Mutating a minibinder against an RxLR effector protein

The target is an RxLR effector protein from the Patescibacteria group, possibly a single domain of it.

Target sequence: MKLGDFARKHKTLFWSTNAYDQLDERAVVEAVLNYGDWETVKELFSIIGIKRTAEVFREWTRPELSRTNYYPKITHYFRLYFDRYAH

Starting binder sequence: SRARELLKEIVELVKKKLKELGDEDAEEIAEEIERRFERNIDKSKNPEEFLEELLEELKSEKLKNKRSIYETALQYAREFDLFSYAREFLKEQ

Co-folded model of the target and the binder:
């Protein structure tokens, strides 16, 4: 499944656009981790991989950044989750 | 139950507000919100208070555009869901 097809399937998470095939990986990961349910998160893992998802998440939640698009509770949860399951 | 009555009211209000704004996906998002809360409503210790807060937010004149309605509804659904996930994750250790 292409990333655009995944976004189209879960279009309620991407309410700001209809151009699903033009969404970049960062935007998809942010929307899914911030707003998706656990089944949708697992579906994302099956498409781009847990390791790649963790890389994207870690890049944009680095402590050196003055701002992040991830909610604090989401940041905390997925930091622990990826530390355990995304070697 | 009172929690399910609140959820029904929330779903109808989301649908109504988004239809008034011309959102073609109003029914789809309302149905997704309903499914996500229904999945966890019996697992929650005090769902009425949580759902009352969401309903109050949706009635607020501050939520008057598509983006704010989506963000609020999905954020509440995610938070309702996340506490269940976090608890389950910790148990697996």
């Amino acid at each position: 499944m292409k990333l655009g097809d995944f976004a189209r399937k879960h279009k309620t998470l991407f309410w700001s656009t209809n151009a699903y095939d033009q969404l970049d990986e960062r935007a998809v990961v942010e929307a899914v981790l911030n707003y998706g349910d656990w089944e949708t998160v697992k579906e994302l893992f099956s498409i781009i991989g847990i390791k790649r998802t963790a890389e994207v998440f870690r890049e944009w939640t680095r402590p050196e950044l003055s701002r992040t698009n991830y909610y604090p509770k989401i940041t905390h949860y997925f930091r622990l989750y990826f530390d355990r399951y995304a070697h | 139950s009172r929690a399910r009555e609140l959820l029904k009211e929330i779903v109808e209000l989301v649908k109504k507000k988004l239809k008034e704004l011309g959102d073609e996906d109003a029914e789809e998002i309302a149905e997704e919100i309903e499914r996500r809360f229904e999945r966890n409503i019996d697992k929650s210790k005090n769902p009425e208070e949580f759902l009352e807060e969401l309903l109050e937010e949706l009635k607020s004149e501050k939520l008057k555009n598509k983006r704010s309605i989506y963000e609020t509804a999905l954020q509440y659904a995610r938070e309702f869901d996340l506490f269940s996930y976090a608890r389950e994750f910790l148990k697996e250790q």

All structures and binding effects described here are computed predictions, and none has been measured.

Q: Binder Y70, on helix 4, packs against target T12 and W15. Should Y70W go into an affinity-maturation round?

A: No; it is predicted to undermine binding severely. Tryptophan keeps both contacts and hydrogen-bonds to the target's T12 backbone, but binder I29 loses T12. The larger ring may crowd its neighbors.

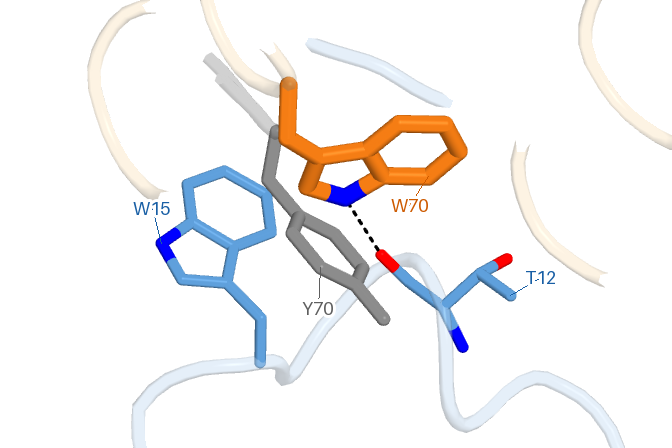
Y70W beside target T12 and W15, with the old side chain gray, the new one orange and target residues blue. Throughout, dashed lines are the polar contacts of just the one model drawn; the description keeps to bonds found in a majority of the models.

Q: Does binding get better or worse with Y70F, at that same spot against target T12 and W15?

A: Much worse, by prediction. No reliable bound arrangement emerges. Phenylalanine lacks only the hydroxyl, so tyrosine's polar tip may matter as well as its size.

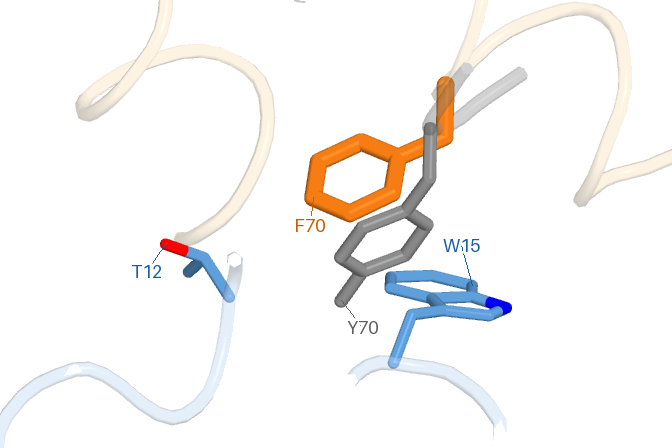
Y70F with target T12 and W15.

Q: Binder R78, on helix 4, hydrogen-bonds to the backbone of target L33 and G36 and packs against Y35 and I74. Does binding survive R78H intact?

A: No, predicted binding weakens greatly. Histidine retains those contacts and adds packing on target N34 and G36, so the contacts alone do not explain the drop. Backbone carbonyls here may prefer a long, positively charged side chain.

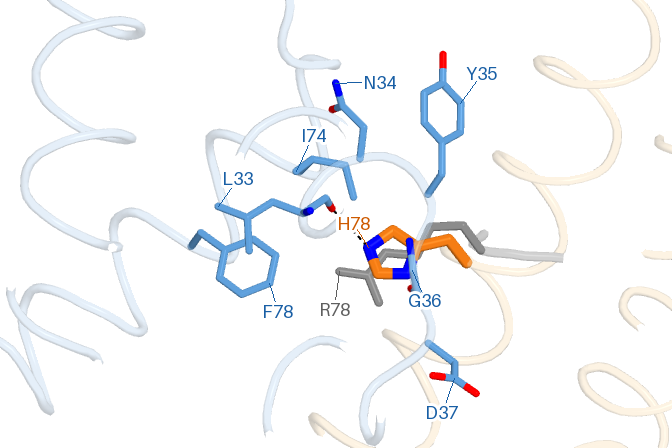
R78H among target L33, N34, Y35, G36, D37, I74 and F78.

Q: Binder R39, on helix 2, forms a salt bridge with target D37. What is the expected outcome of R39M relative to the incumbent, the best design so far?

A: Binding is likely comparable. Methionine makes no lasting contact with the target, which suggests that the salt bridge contributes little. The incumbent keeps R39.

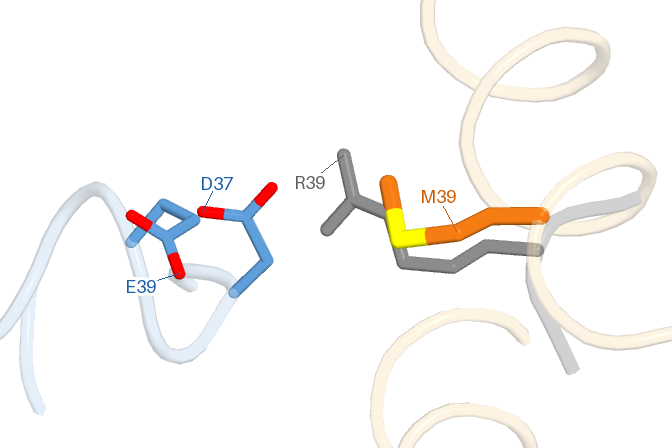
R39M near target D37 and E39.

Q: Binder R36, on helix 2, hydrogen-bonds to the target's Y35 backbone and packs against D37, while binder Q75, on helix 4, rests on target Y71. Does R36H+Q75R tend to improve or spoil binding?

A: It is predicted to spoil it badly, leaving no dependable model of the complex. Histidine may be too short to reach the target backbone, but this trial cannot separate the mutations.

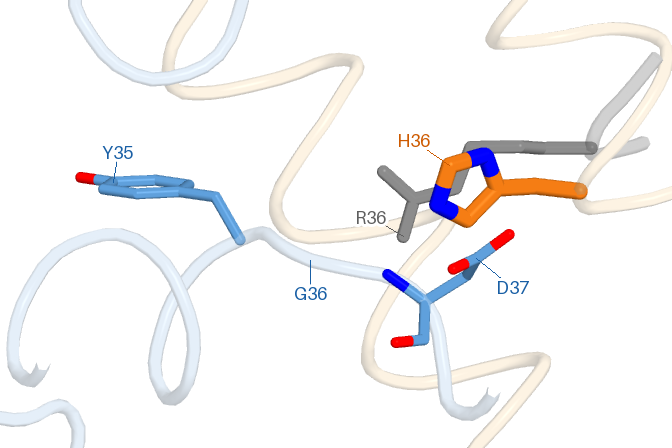
R36H with target Y35, G36 and D37.

Q: Binder Y85, in a loop, packs against target D37 and W38 and hydrogen-bonds to the W38 backbone. Should R36S+Y85F, which also replaces the arginine at target Y35 and D37, be taken forward?

A: No; it seems to undermine predicted binding heavily, and the binder cannot be placed with confidence. Each mutation may remove a hydrogen bond to the target backbone, and either or both could be responsible.

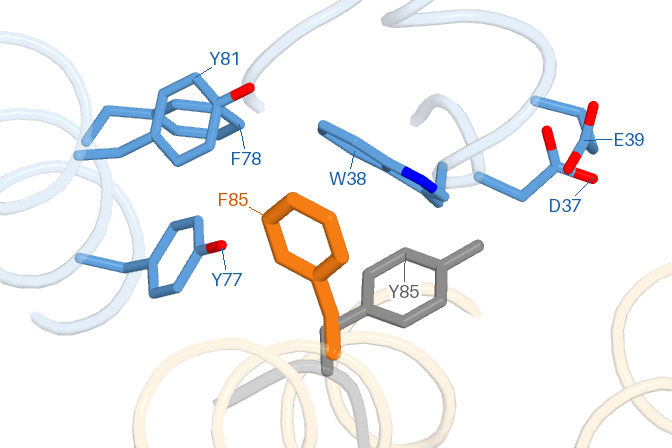
Y85F among target D37, W38, E39, Y77, F78 and Y81.

Q: The binder's last residue, Q93, only grazes target R84. Is binding better or worse with Q93W?

A: Far worse, the prediction says, with no trustworthy binding geometry. So faint an original contact does not account for such a large effect.

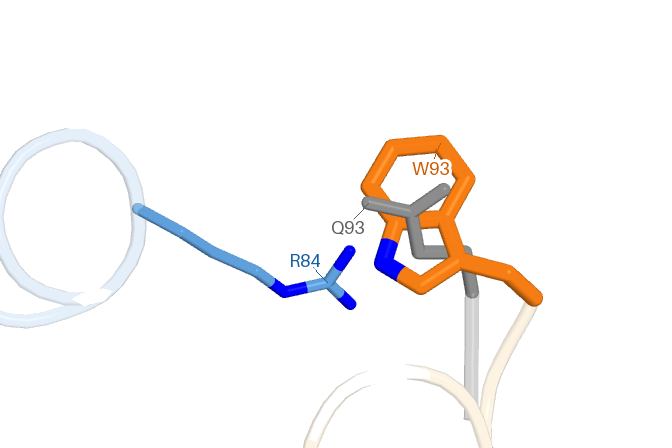
Q93W beside target R84.

Q: Does binding come through Y70R intact, with arginine replacing the binder tyrosine that packs against target T12 and W15?

A: No, it is expected to weaken sharply. Arginine touches W15 but not T12, and binder F89 loses target R84. A flexible, charged chain probably fills this spot less well than tyrosine's ring.

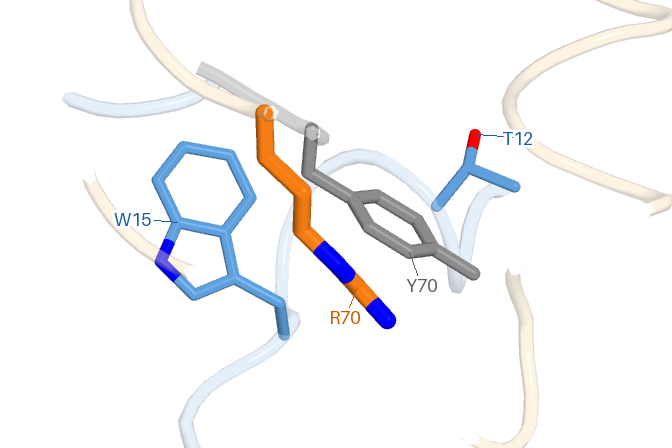
Y70R with target T12 and W15.

Q: Binder D81, on helix 4, scarcely reaches target D37. How is D81E expected to compare with the incumbent?

A: Binding is likely improved, and D81E joins the incumbent. Glutamate packs against target D37 and W38 and hydrogen-bonds to the W38 backbone, probably thanks to its extra methylene. Elsewhere, binder R36, R78 and L90 gain contacts with target G36, F78 and Y77, respectively, while binder F89 leaves target L80 and Y81.

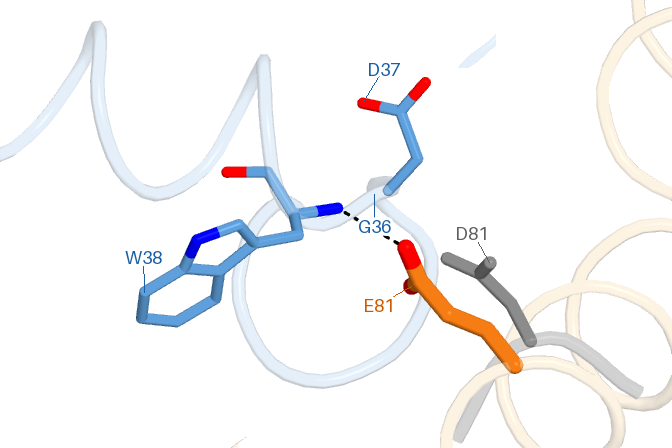
D81E beside target G36, D37 and W38.

Q: In the new incumbent, binder E32 on helix 2 hydrogen-bonds to target T12. Does E32T tend to help or harm binding?

A: It tends to harm predicted binding. Threonine hardly touches target T12, apparently being too short for the hydrogen bond. Binder E81 also loses target W38, and binder F89 loses target Y77.

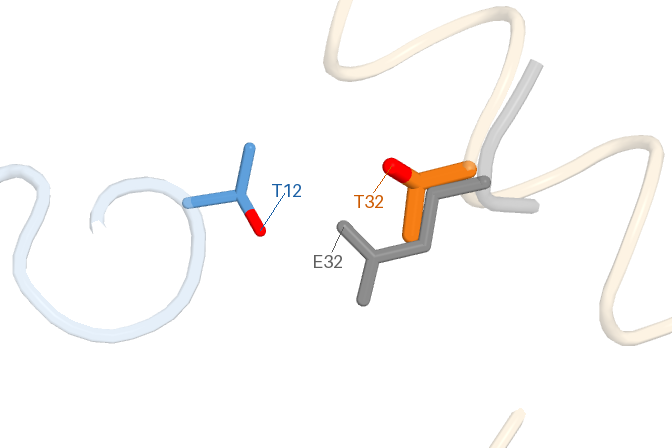
E32T with target T12.

Q: Binder R78 now bonds to the backbone of target L33 and G36 and packs against Y35, G36, I74 and F78. Should R78Y be adopted?

A: No; modelled binding suffers greatly. Tyrosine lies along target L33 through D37, but loses the G36 hydrogen bond and the F78 contact. As with histidine, a rigid ring without a firm positive charge seems a poor match.

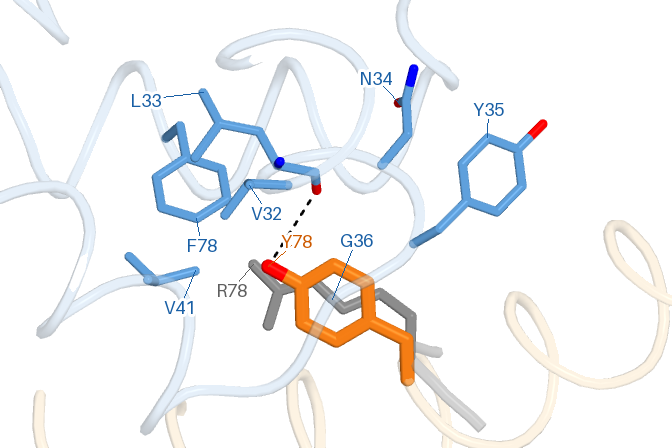
R78Y among target V32, L33, N34, Y35, G36, V41 and F78.

Q: Binder L74, on helix 4, packs against target W15 and Y35. Does L74R make binding worse or better?

A: Much worse, according to the model. Arginine hydrogen-bonds to target T12 and keeps Y35, but gives up W15. Binder D25 and E28 also lose their salt bridges with target K11. This aromatic patch probably prefers a nonpolar partner.

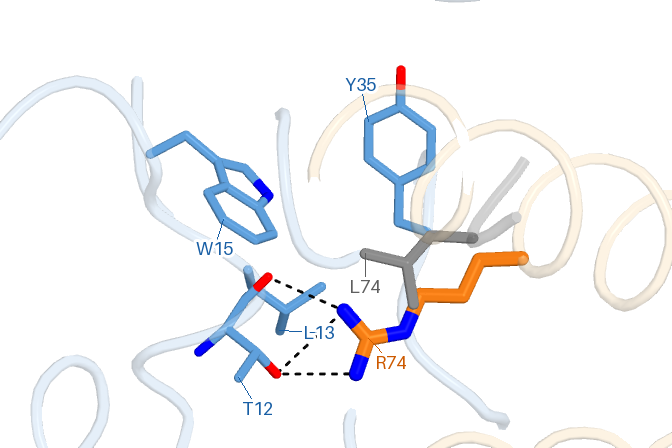
L74R with target T12, L13, W15 and Y35.

Q: Binder E71, on helix 4, lies against target W15. Does binding survive E71S intact?

A: Yes, and it is predicted to improve, so E71S is carried forward with D81E. Serine touches both target W15 and Y35. A small, neutral side chain may settle beside these rings more easily than a carboxylate.

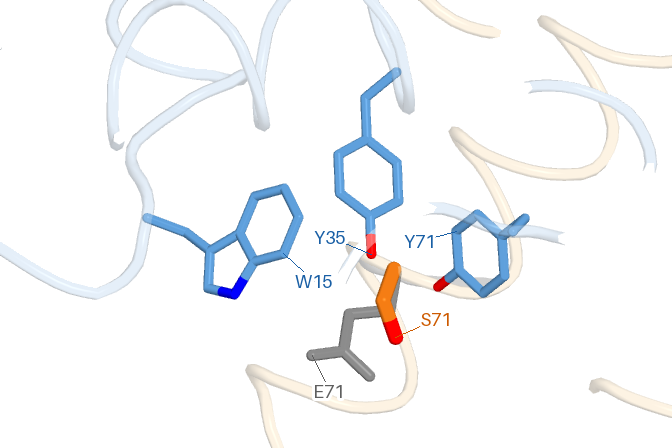
E71S near target W15, Y35 and Y71.

Q: Binder Y70 contacts target T12 and W15, and binder E81 contacts target D37 and W38, including the W38 backbone. What is expected of Y70A+E81I against the incumbent?

A: Binding is likely to be severely impaired, and no convincing complex forms in the model. Alanine removes the ring and isoleucine cannot hydrogen-bond through its side chain, though their separate costs are unknown.

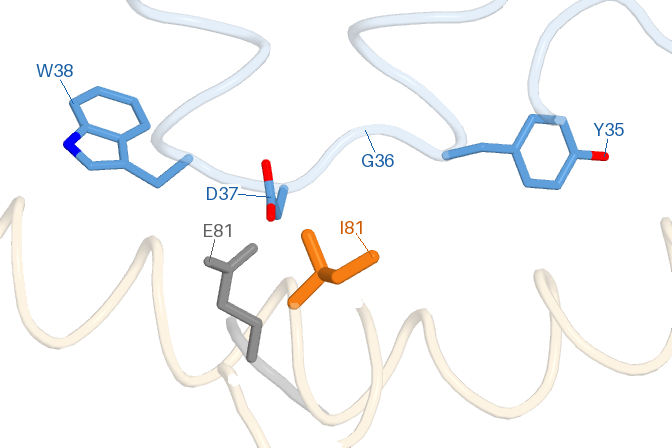
E81I beside target Y35, G36, D37 and W38.

Q: Binder Q75 now packs against target Y35 and Y71, and binder Y70 against T12 and W15. Would Y70R+Q75R improve or spoil binding?

A: The prediction is that it spoils it. Binder R75 keeps both tyrosine contacts, but R70 holds only target W15, and binder I29 also loses T12. Y70R is the likelier cause, given its earlier showing alone.

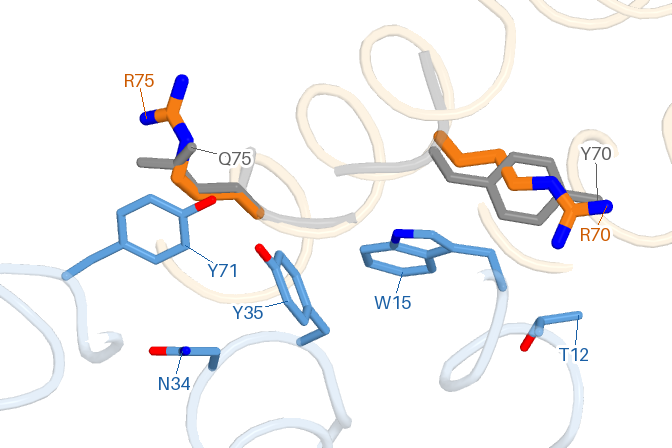
Y70R+Q75R with target T12, W15, N34, Y35 and Y71.

Q: Binder L74 sits on target W15 and Y35. Binder R78 bonds to the backbone of target L33 and G36 and packs against N34, Y35, G36, I74 and F78. Should L74F+R78K go into an affinity-maturation round?

A: Yes; it seems to boost predicted binding, and both mutations join the incumbent. Phenylalanine adds target L13 to its contacts, while lysine bonds to the backbone of target V32 as well as L33 and G36. Binder F83 gains target Y77, although binder D25, E32 and R36 lose polar contacts with target K11, T12 and G36, respectively. Fuller nonpolar packing and an ammonium group among carbonyls could both help, but neither mutation is tested alone.

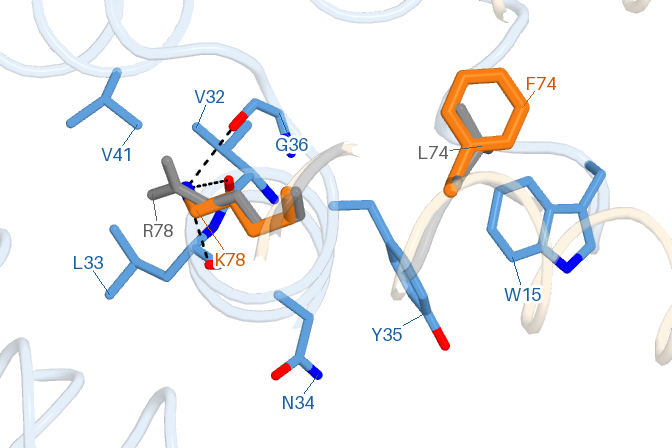
L74F+R78K among target W15, V32, L33, N34, Y35, G36 and V41.

Q: Binder R36 still bonds to the target's Y35 backbone and packs against D37. Is binding better or worse with R36M?

A: Far worse, in the computed result. Methionine keeps the packing but loses the hydrogen bond. Together with the histidine and serine variants, this suggests that the position needs a long hydrogen-bond donor, perhaps helped by a positive charge near target D37.

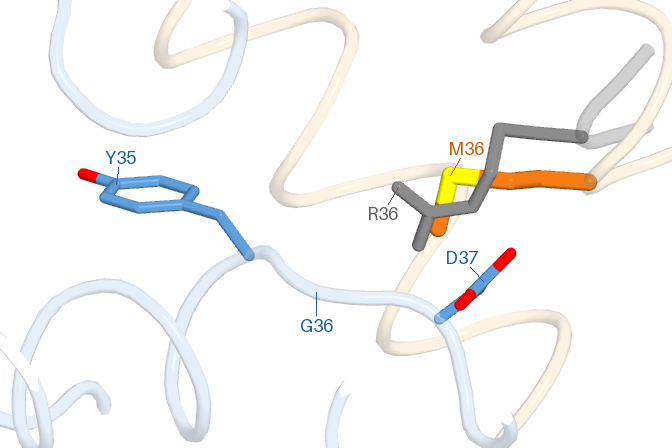
R36M with target Y35, G36 and D37.

Q: In this incumbent, binder Q75 rests on target Y71. Does binding stay intact with Q75R alone?

A: Yes, predicted binding is about the same, and the incumbent keeps Q75. Arginine adds target Y35, and binder L90 gains target L80, without evident benefit. This tolerance hints that the partner mutations caused the losses in the earlier Q75R pairs, though the background has changed.

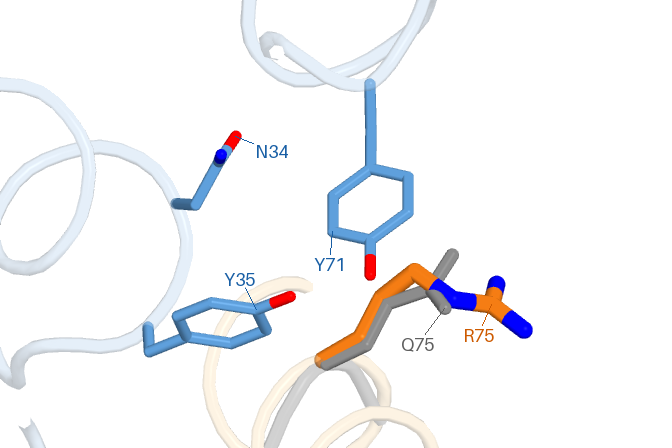
Q75R near target N34, Y35 and Y71.

Q: Binder F74 packs against target L13, W15 and Y35, and binder L90, in a loop, against target Y77 and Y81. What is the expected outcome of F74G+L90M relative to the incumbent?

A: Binding is likely to be greatly impaired, with no credible bound position. Glycine removes the ring and may loosen helix 4, but a contribution from L90M cannot be excluded.

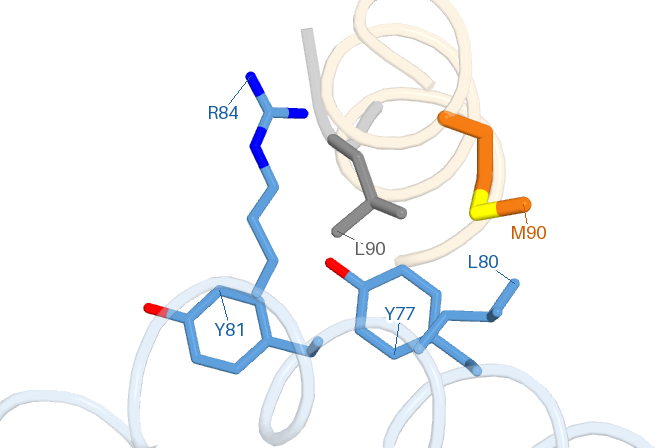
L90M with target Y77, L80, Y81 and R84, the variant being overlaid on the earlier design's pose.

The best design overall is E71S+L74F+R78K+D81E. It is predicted to bind far better than the starting binder, and its interface is modelled with confidence.

Final binder sequence: SRARELLKEIVELVKKKLKELGDEDAEEIAEEIERRFERNIDKSKNPEEFLEELLEELKSEKLKNKRSIYSTAFQYAKEFELFSYAREFLKEQ

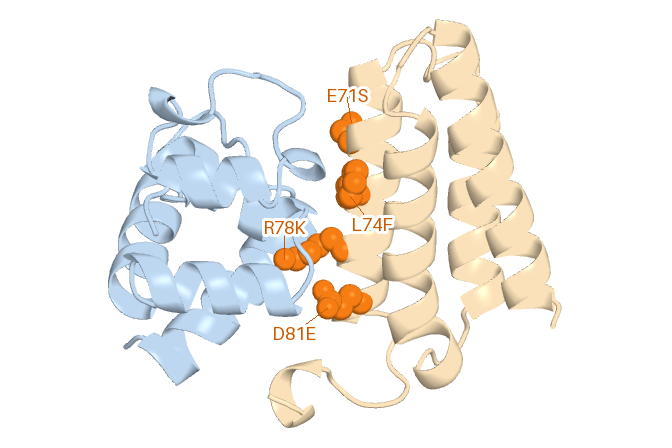
The final complex, with the target pale blue, the binder pale orange and side chains that differ from the start as orange spheres.

The predictions favor a binder whose helix 4 covers the target's L13, W15 and Y35 with tyrosine at binder position 70, a small neutral residue at 71 and a sizeable nonpolar one at 74. They also favor long side chains that reach the target's backbone: arginine at 36 for Y35, lysine or arginine at 78 for the stretch around L33 and G36, and glutamate at 81 for W38. Binder L82, F83, F89 and L90 add packing around target Y77, though none is tested alone.

Binder positions 39 and 75 appear tolerant. The predictions argue against replacing binder Y70 or R36, shortening E32, or putting arginine at 74, a ring at 78 or tryptophan at 93. Extra contacts alone do not ensure better predicted binding, since a side chain's shape and chemistry must also suit the patch it meets.